The target is the regulatory protein Spx from Alphaproteobacteria, and the sequence used may cover only one domain of it. The site spans helices and neighboring loops, where lysines and arginines lie among threonines and a few acidic residues. The binder is a 126-residue nanobody (VHH).

Target sequence: MITVYGLKNCDTCRKAMKWLDEQGLRHQFIDVRKDGVEEADITRWIDAVGWETLLNKRGTTWRGLGDAVKESTNESTAAALMAAHPALIKRPVFEMNGRVVVGFRDEQRRLLEDG

Starting nanobody: QVQLQESGGGLVQAGGSLRLSCAASGSIFRSNDMGWYRQAPGKEREFVAGIDDIGFPVYADSVKGRFTISRDNAKNTVYLQMNSLKPEDTAVYYCAVGEDWGQDDDSRLPEFVKYWGQGTQVTVSS

Predicted starting complex, target first:
């Protein structure tokens, strides 16, 4: 069972769900905005992949933060920041058998296939 | 060292069709999202369509249902089929290389594009 965290209107998330169906991989989807995501969930992902890997800096949410907030973002503060601003979390996030995979490029697809 | 070869622009009457082509080097083509932006006079460059390494397309809302992006892996070429063209589609169209355009609208900002083509003019007369 693979749990997919993301946004319903995210094209990469839709592409990932379709691909998982095509591969016959059992999965469920959690919308981080509609269904919510807790700081504990984000902390678990940070512990697995690192906060810098999980952080989405490419959007207007990150660019709109004040410089003090950006400069103070680190391993101990990132989870709370992402919980307050879910758009800061890269998507999709996959959780399976105690493993966490972030993103949906060739490397991540290979990891998902290996289980 | 990155080379993007655009073709297919031109003048067309409203309601007409054009097909744009963009060829890239094989390593760039296989490793990236490929797509198109456009810039009308006096406006900012805006995302039109993109396609990722496994063929999943994304489109700007303004072109959904009218434009179709596709890729030919054997020719390292991406195509943009533009149907039902409107005068508002008049712009210079740029082939672009990027990544993760499916994330959200912000990932499609021009500042995140890795490489640009030189542009091809599309003019739609009323």
């Amino acid at each position: 069972m693979i749990t997919v965290y993301g946004l319903k209107n995210c094209d990469t998330c839709r592409k990932a769900m379709k691909w998982l169906d095509e591969q016959g991989l059992r999965h469920q989807f959690i919308d981080v905005r509609k269904d919510g995501v807790e700081e504990a969930d984000i902390t678990r992902w940070i512990d697995a992949v690192g906060w810098e890997t999980l952080l989405n800096k490419r959007g207007t949410t990150w660019r709109g933060l004040g410089d003090a907030v950006k400069e103070s973002t680190n391993e101990s503060t990132a989870a709370a920041l992402m919980a307050a601003h879910p758009a800061l979390i890269k998507r999709p996030v996959f959780e399976m058998n105690g493993r966490v995979v972030v993103g949906f490029r060739d490397e991540q697809r290979r990891l998902l296939e290996d289980g | 060292q990155v080379q993007l070869q655009e073709s297919g622009g031109g003048l067309v009457q409203a309601g007409g069709s054009l097909r744009l082509s963009c060829a890239a080097s094989g390593s760039i083509f296989r490793s990236n999202d490929m797509g198109w932006y456009r810039q009308a006079p006096g406006k900012e460059r805006e995302f039109v369509a993109g396609i990722d390494d496994i063929g999943f397309p994304v489109y700007a809302d303004s072109v959904k249902g009218r434009f179709t992006i596709s890729r030919d892996n054997a020719k390292n070429t991406v195509y943009l089929q533009m149907n039902s063209l409107k005068p508002e589609d008049t712009a210079v169209y740029y082939c672009a290389v990027g990544e993760d355009w499916g994330q959200d609208d912000d990932s499609r900002l021009p500042e995140f594009v890795k490489y640009w083509g030189q542009g091809t003019q599309v003019t739609v007369s009323s």

Residues are numbered sequentially along each chain, not by an antibody scheme. All structures and binding effects are model predictions, and experiments might show something different. Each candidate is built from and compared with the parent, the best design up to that point. The first parent is the starting nanobody, which cannot be placed on the target with confidence.

## Candidate 1: I54R/F112L

The modelled interaction gets weaker with I54R in CDR2 and F112L in CDR3. Neither parent nor candidate has a reliable pose, so contacts cannot explain the decline. Added positive charge may be unwelcome near a basic surface, but the effects of the two substitutions cannot be separated. Both are discarded.

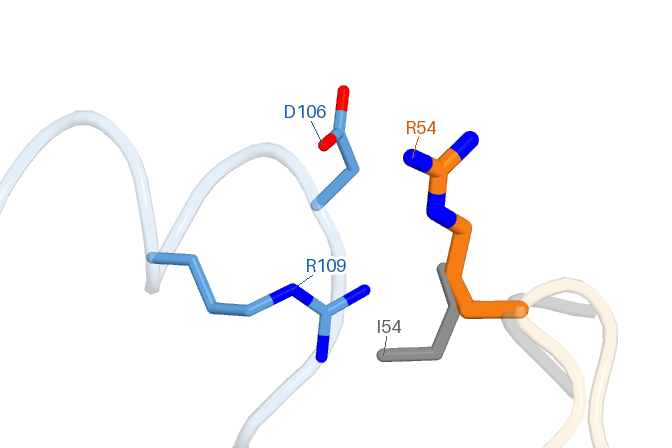
I54R near target D106 and R109, with the old binder laid onto the new pose, the old side chain in gray, the new one in orange and target residues in blue. Dashes in these pictures mark polar contacts in a single prediction; only those that persist from model to model count as bonds in the text.

## Candidate 2: N32H

N32H in CDR1 leaves predicted binding essentially unchanged. It exchanges a small amide for a polar imidazole ring, but the placement of the nanobody remains uncertain, and no contact can be assigned to either side chain. The parent keeps N32.

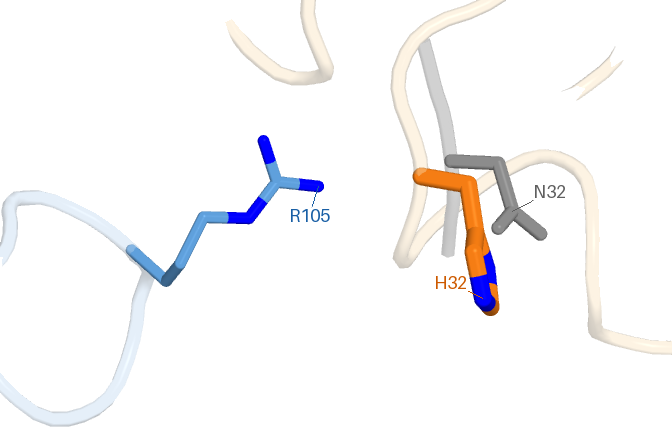
N32H on the binder, shown with target R105.

## Candidate 3: F56W

F56W in CDR2 is predicted to boost binding. The complex now has a credible pose, in which W56 packs against the helical target residues K15 and K18. Lysine carries its charge at the end of a hydrocarbon chain, and the broad indole ring probably covers these chains better than a phenyl ring can. This candidate becomes the parent.

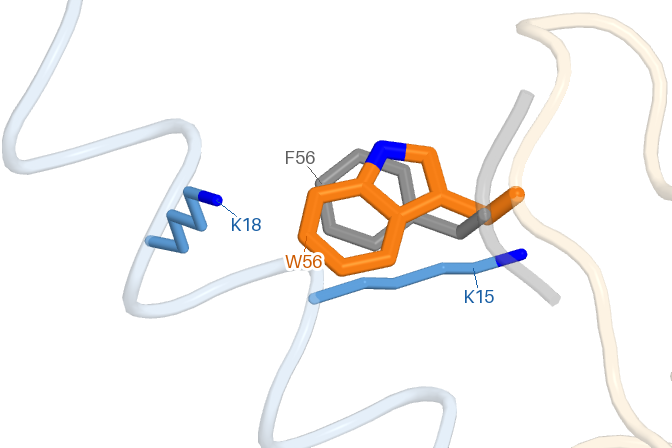
F56W on the binder, shown with target K15 and K18.

## Candidate 4: D52F

D52F in CDR2 is computed to be roughly neutral. In the parent, D52 lies against target K15 and forms a salt bridge with it, whereas F52 packs on target T12 instead.

Contacts also shift elsewhere. Binder W56 loses target K18, and binder V58 no longer packs on target D11. Binder E99 gives up its salt bridge with target R58 and gains a hydrogen bond to that residue through its own backbone. The gains and losses appear to cancel, and D52 is retained.

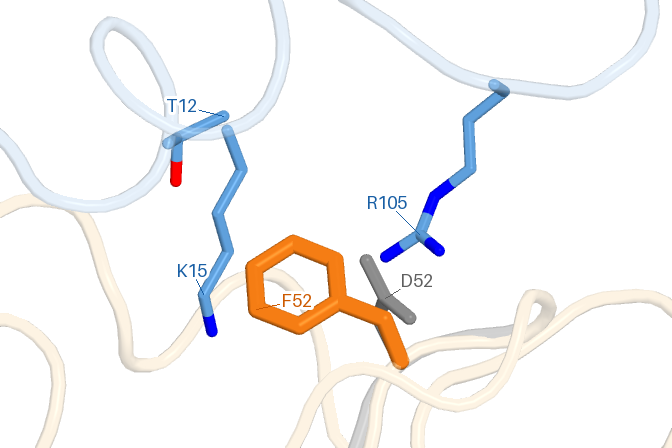
D52F on the binder, shown with target T12, K15 and R105.

## Candidate 5: D33S

D33S in CDR1 is expected to hurt binding severely. The parent's D33 forms a salt bridge with target R105, and with serine in its place the nanobody no longer has a well-defined pose. Serine can still form hydrogen bonds, but it is shorter and uncharged, which suggests that polarity alone is not enough opposite this arginine. The substitution is dropped.

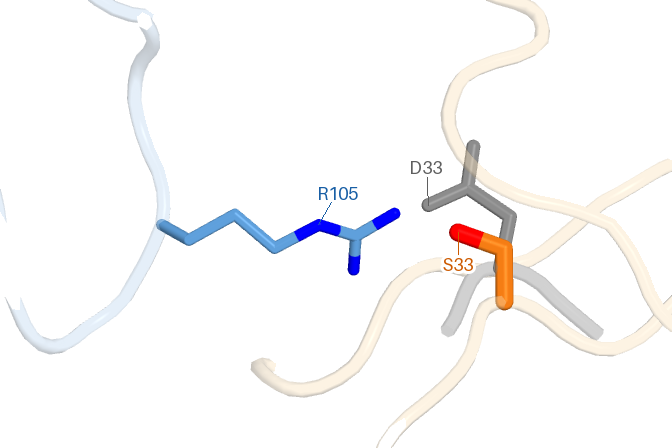
D33S on the binder, shown with target R105.

## Candidate 6: E99D

With E99D in CDR3, the modelled interaction gets stronger. E99 packs against target R58 and pairs with its charge. D99 keeps that salt bridge, adds one to target R105, and also hydrogen-bonds to R105 through its backbone.

The substitution preserves the charge and shortens the side chain by one methylene. The benefit therefore seems geometric, with the carboxylate held where both arginines can reach it. E99D is carried forward alongside F56W.

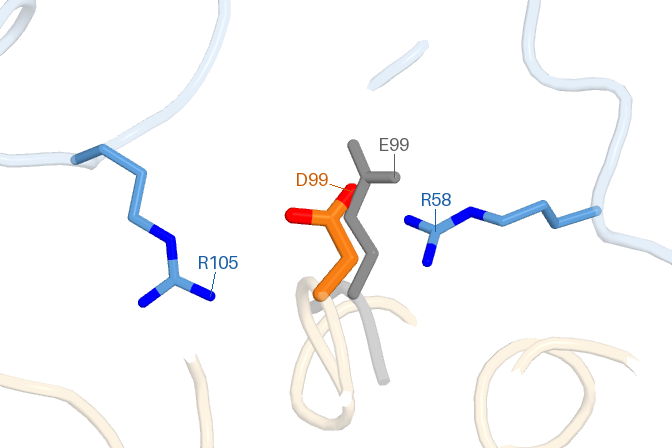
E99D on the binder, shown with target R58 and R105.

## Candidate 7: D100T/D106T

The CDR3 pair D100T/D106T is computed to be strongly unfavorable. In the parent, binder D100 packs against target T12 and hydrogen-bonds to it. Binder D106 rests on target G59 and T60, with hydrogen bonds to both the side chain and the backbone of T60.

The candidate has no dependable pose. Threonine's branched, neutral side chain may be unable to reproduce the hydrogen bonds of a carboxylate, and the binder also loses negative charge near a basic site. Neither substitution can be blamed individually, and both aspartates stay.

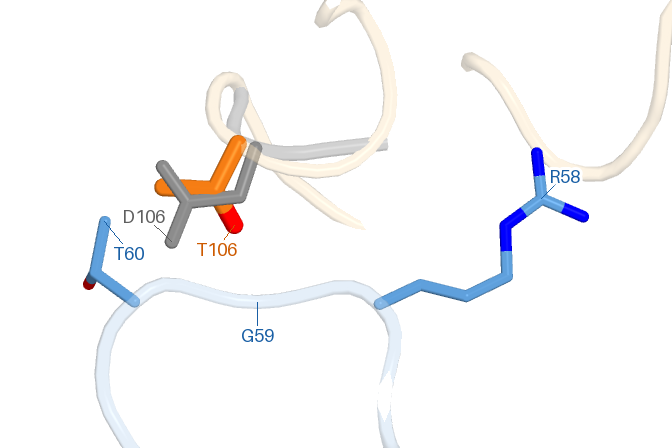
D106T on the binder, shown with target R58, G59 and T60.

## Candidate 8: S31N

Predicted binding shows little response to S31N in CDR1. S31 only grazes target R105, and the larger N31 makes similarly marginal contact with target R105 and D106. The position appears to lie at the rim of the interface, where either small polar residue is acceptable. The parent is unchanged.

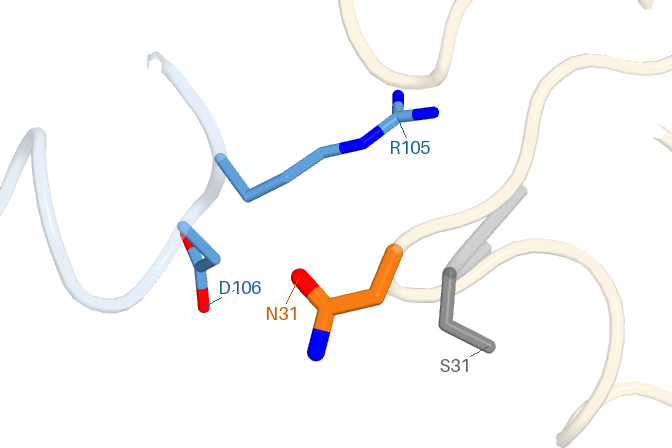
S31N on the binder, shown with target R105 and D106.

## Candidate 9: D100W

D100W in CDR3 is predicted to diminish binding sharply. It removes the aspartate that packs on and hydrogen-bonds to target T12, and the nanobody can no longer be positioned reliably.

Here position 100 changes alone, so the loss can be assigned to it. The indole may be too bulky, but the earlier candidate containing the much smaller T100 also lost its pose. A need for the compact carboxylate would fit both results, although the threonine was not tested separately. D100 is kept.

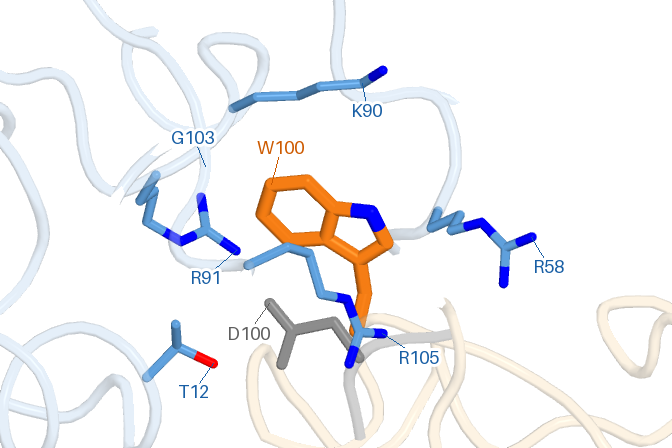
D100W on the binder, shown with target T12, R58, K90, R91, G103 and R105.

## Candidate 10: D33I

The modelled interaction gets much weaker with D33I in CDR1. Isoleucine cannot form the salt bridge that D33 makes with target R105, and the pose again becomes uncertain. A small polar residue and a hydrophobic one give the same result here, so the likeliest cause is the missing negative charge. D33 remains in the parent.

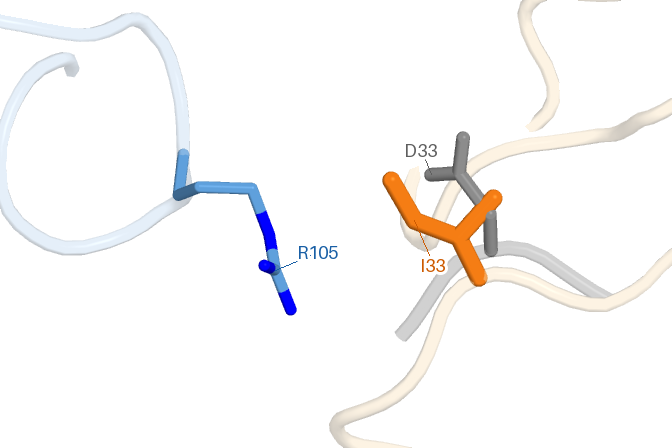
D33I on the binder, shown with target R105.

## Candidate 11: D104S/K114D

Together, D104S and K114D in CDR3 are expected to help binding. D104 forms a salt bridge with target R91, which S104 only brushes. K114 has no persistent target contact, whereas D114 forms a salt bridge with target R58. The backbones of binder Q103 and F112 also gain hydrogen bonds, to target R91 and R58 respectively.

Replacing a lysine with an acid near R58 is a plausible source of the gain, and the serine may let the loop settle differently against R91. Neither is tested alone, so the credit belongs to the pair. Both enter the parent.

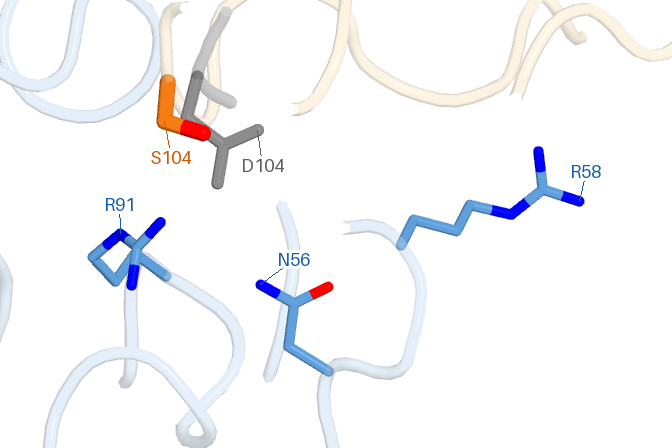
D104S on the binder, shown with target N56, R58 and R91.

## Candidate 12: V58I

V58I in CDR2 is computed to be favorable. In the current parent, V58 makes only glancing contact with target D11, while I58 packs against it. Isoleucine keeps the branched shape of valine and adds one carbon, which probably closes a small gap beside the target helix. The substitution is carried forward.

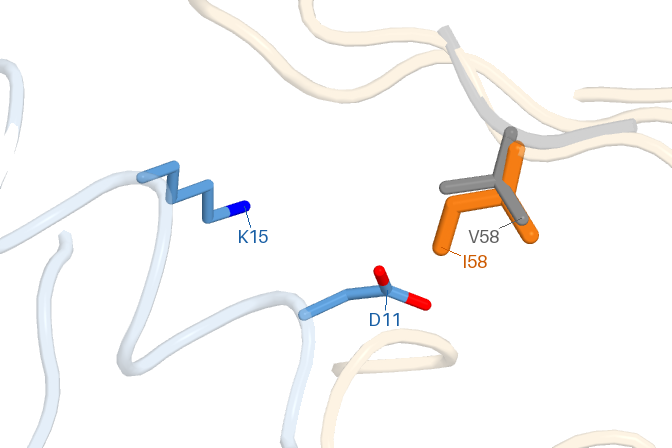
V58I on the binder, shown with target D11 and K15.

## Candidate 13: M34I/D105K

Combining M34I in CDR1 with D105K in CDR3 is predicted to boost binding. Neither position makes steady contact with the target before or after the change, so the contacts do not account for the gain. An indirect effect on nanobody packing or loop shape is possible, but it cannot be assigned to either substitution. The candidate becomes the parent.

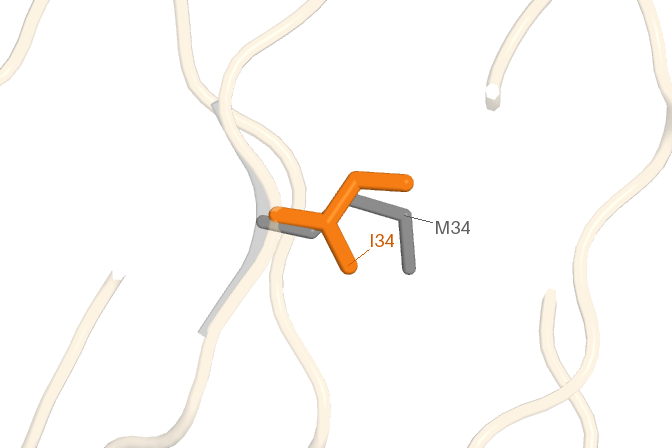
M34I on the binder, with no target residue close enough to be drawn.

## Candidate 14: L109I/E111R

L109I/E111R in CDR3 is expected to hurt binding badly. In the parent, L109 lightly touches target T60 and R63, while E111 packs against R63 and forms a salt bridge with it. The candidate loses its defined pose. Reversing the charge at position 111 would set one arginine against another, a likely source of repulsion, although this candidate alone cannot exclude a role for L109I. Neither substitution is kept.

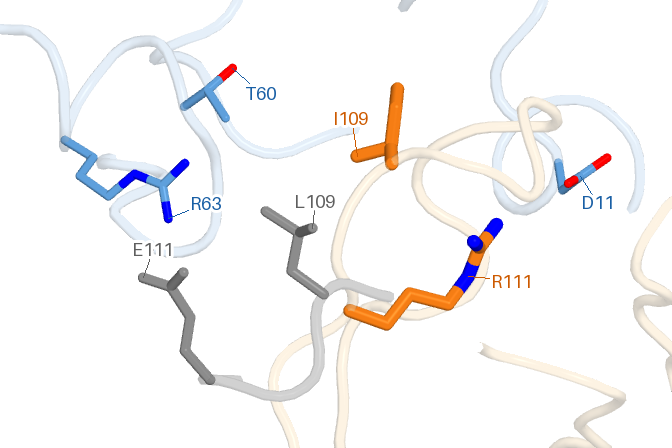
L109I/E111R near target D11, T60 and R63, with the variant laid onto the earlier design's pose.

## Candidate 15: L109I

On its own, L109I has no appreciable effect on the modelled interaction. I109 packs against target R63, which leucine only skims, and binder F112 also gains packing on R63. Meanwhile, binder D99 loses its salt bridge with target R58, which may offset these gains. Since the isoleucine is tolerated, E111R is the probable cause of the preceding loss. The parent keeps L109.

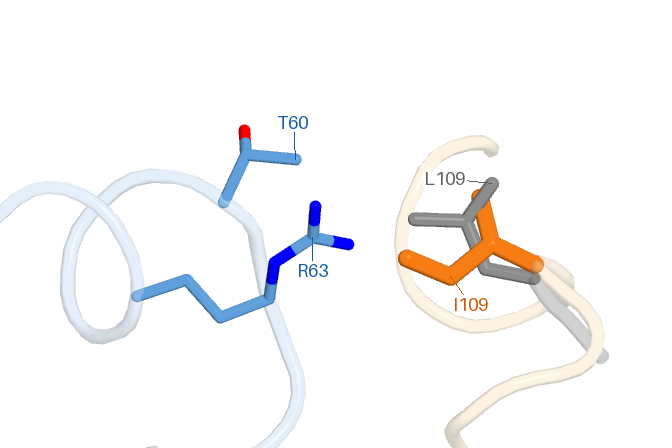
L109I on the binder, shown with target T60 and R63.

## Final design

The best design is candidate 13, which carries M34I/F56W/V58I/E99D/D104S/D105K/K114D. Its predicted binding is far stronger than that of the starting nanobody, and its interface is modelled with confidence.

Final nanobody: QVQLQESGGGLVQAGGSLRLSCAASGSIFRSNDIGWYRQAPGKEREFVAGIDDIGWPIYADSVKGRFTISRDNAKNTVYLQMNSLKPEDTAVYYCAVGDDWGQSKDSRLPEFVDYWGQGTQVTVSS

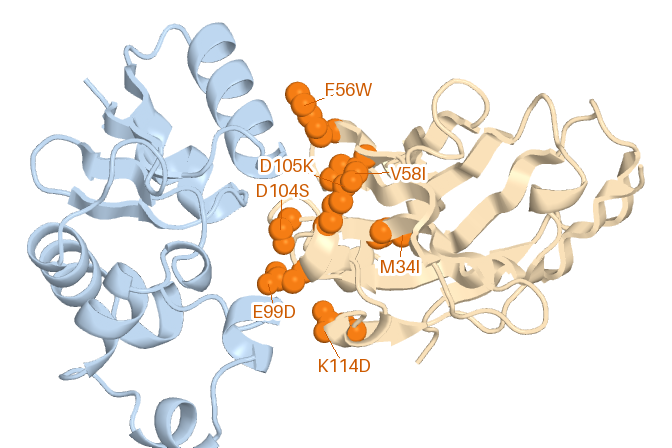
The whole final complex, with the target in pale blue, the binder in pale orange and the side chains that differ from the start as orange spheres.

## What the target wants from a binder

The predictions favor acidic side chains facing the target's arginines. Binder D33 pairs with target R105, binder D99 and D114 with target R58, and binder E111 with target R63. At position 99, aspartate is preferred to glutamate. Binder D53 also bridges to target R105 and R109, and binder R108 to target D11, though neither is tested by substitution.

The modelled interface also rests on close hydrogen bonding by CDR3. Binder D100 engages target T12, and binder D106 engages target T60. The binder's backbone contributes at G102 with target D11 and T12, at Q103 with target R91, and at F112 with target R58. In CDR2, the predictions favor a broad aromatic at position 56, against target K15 and K18, and isoleucine over valine at position 58, against target D11.

The changes to avoid are removing the acid at binder position 33, placing bulk at 100, replacing D100 and D106 together, and, most likely, putting a positive charge at 111. Not every salt bridge appears essential, since binder D52 can become phenylalanine with little predicted effect and D104 is lost in a favorable pair. Positions 31 and 109 tolerate the conservative changes tried, without a computed benefit.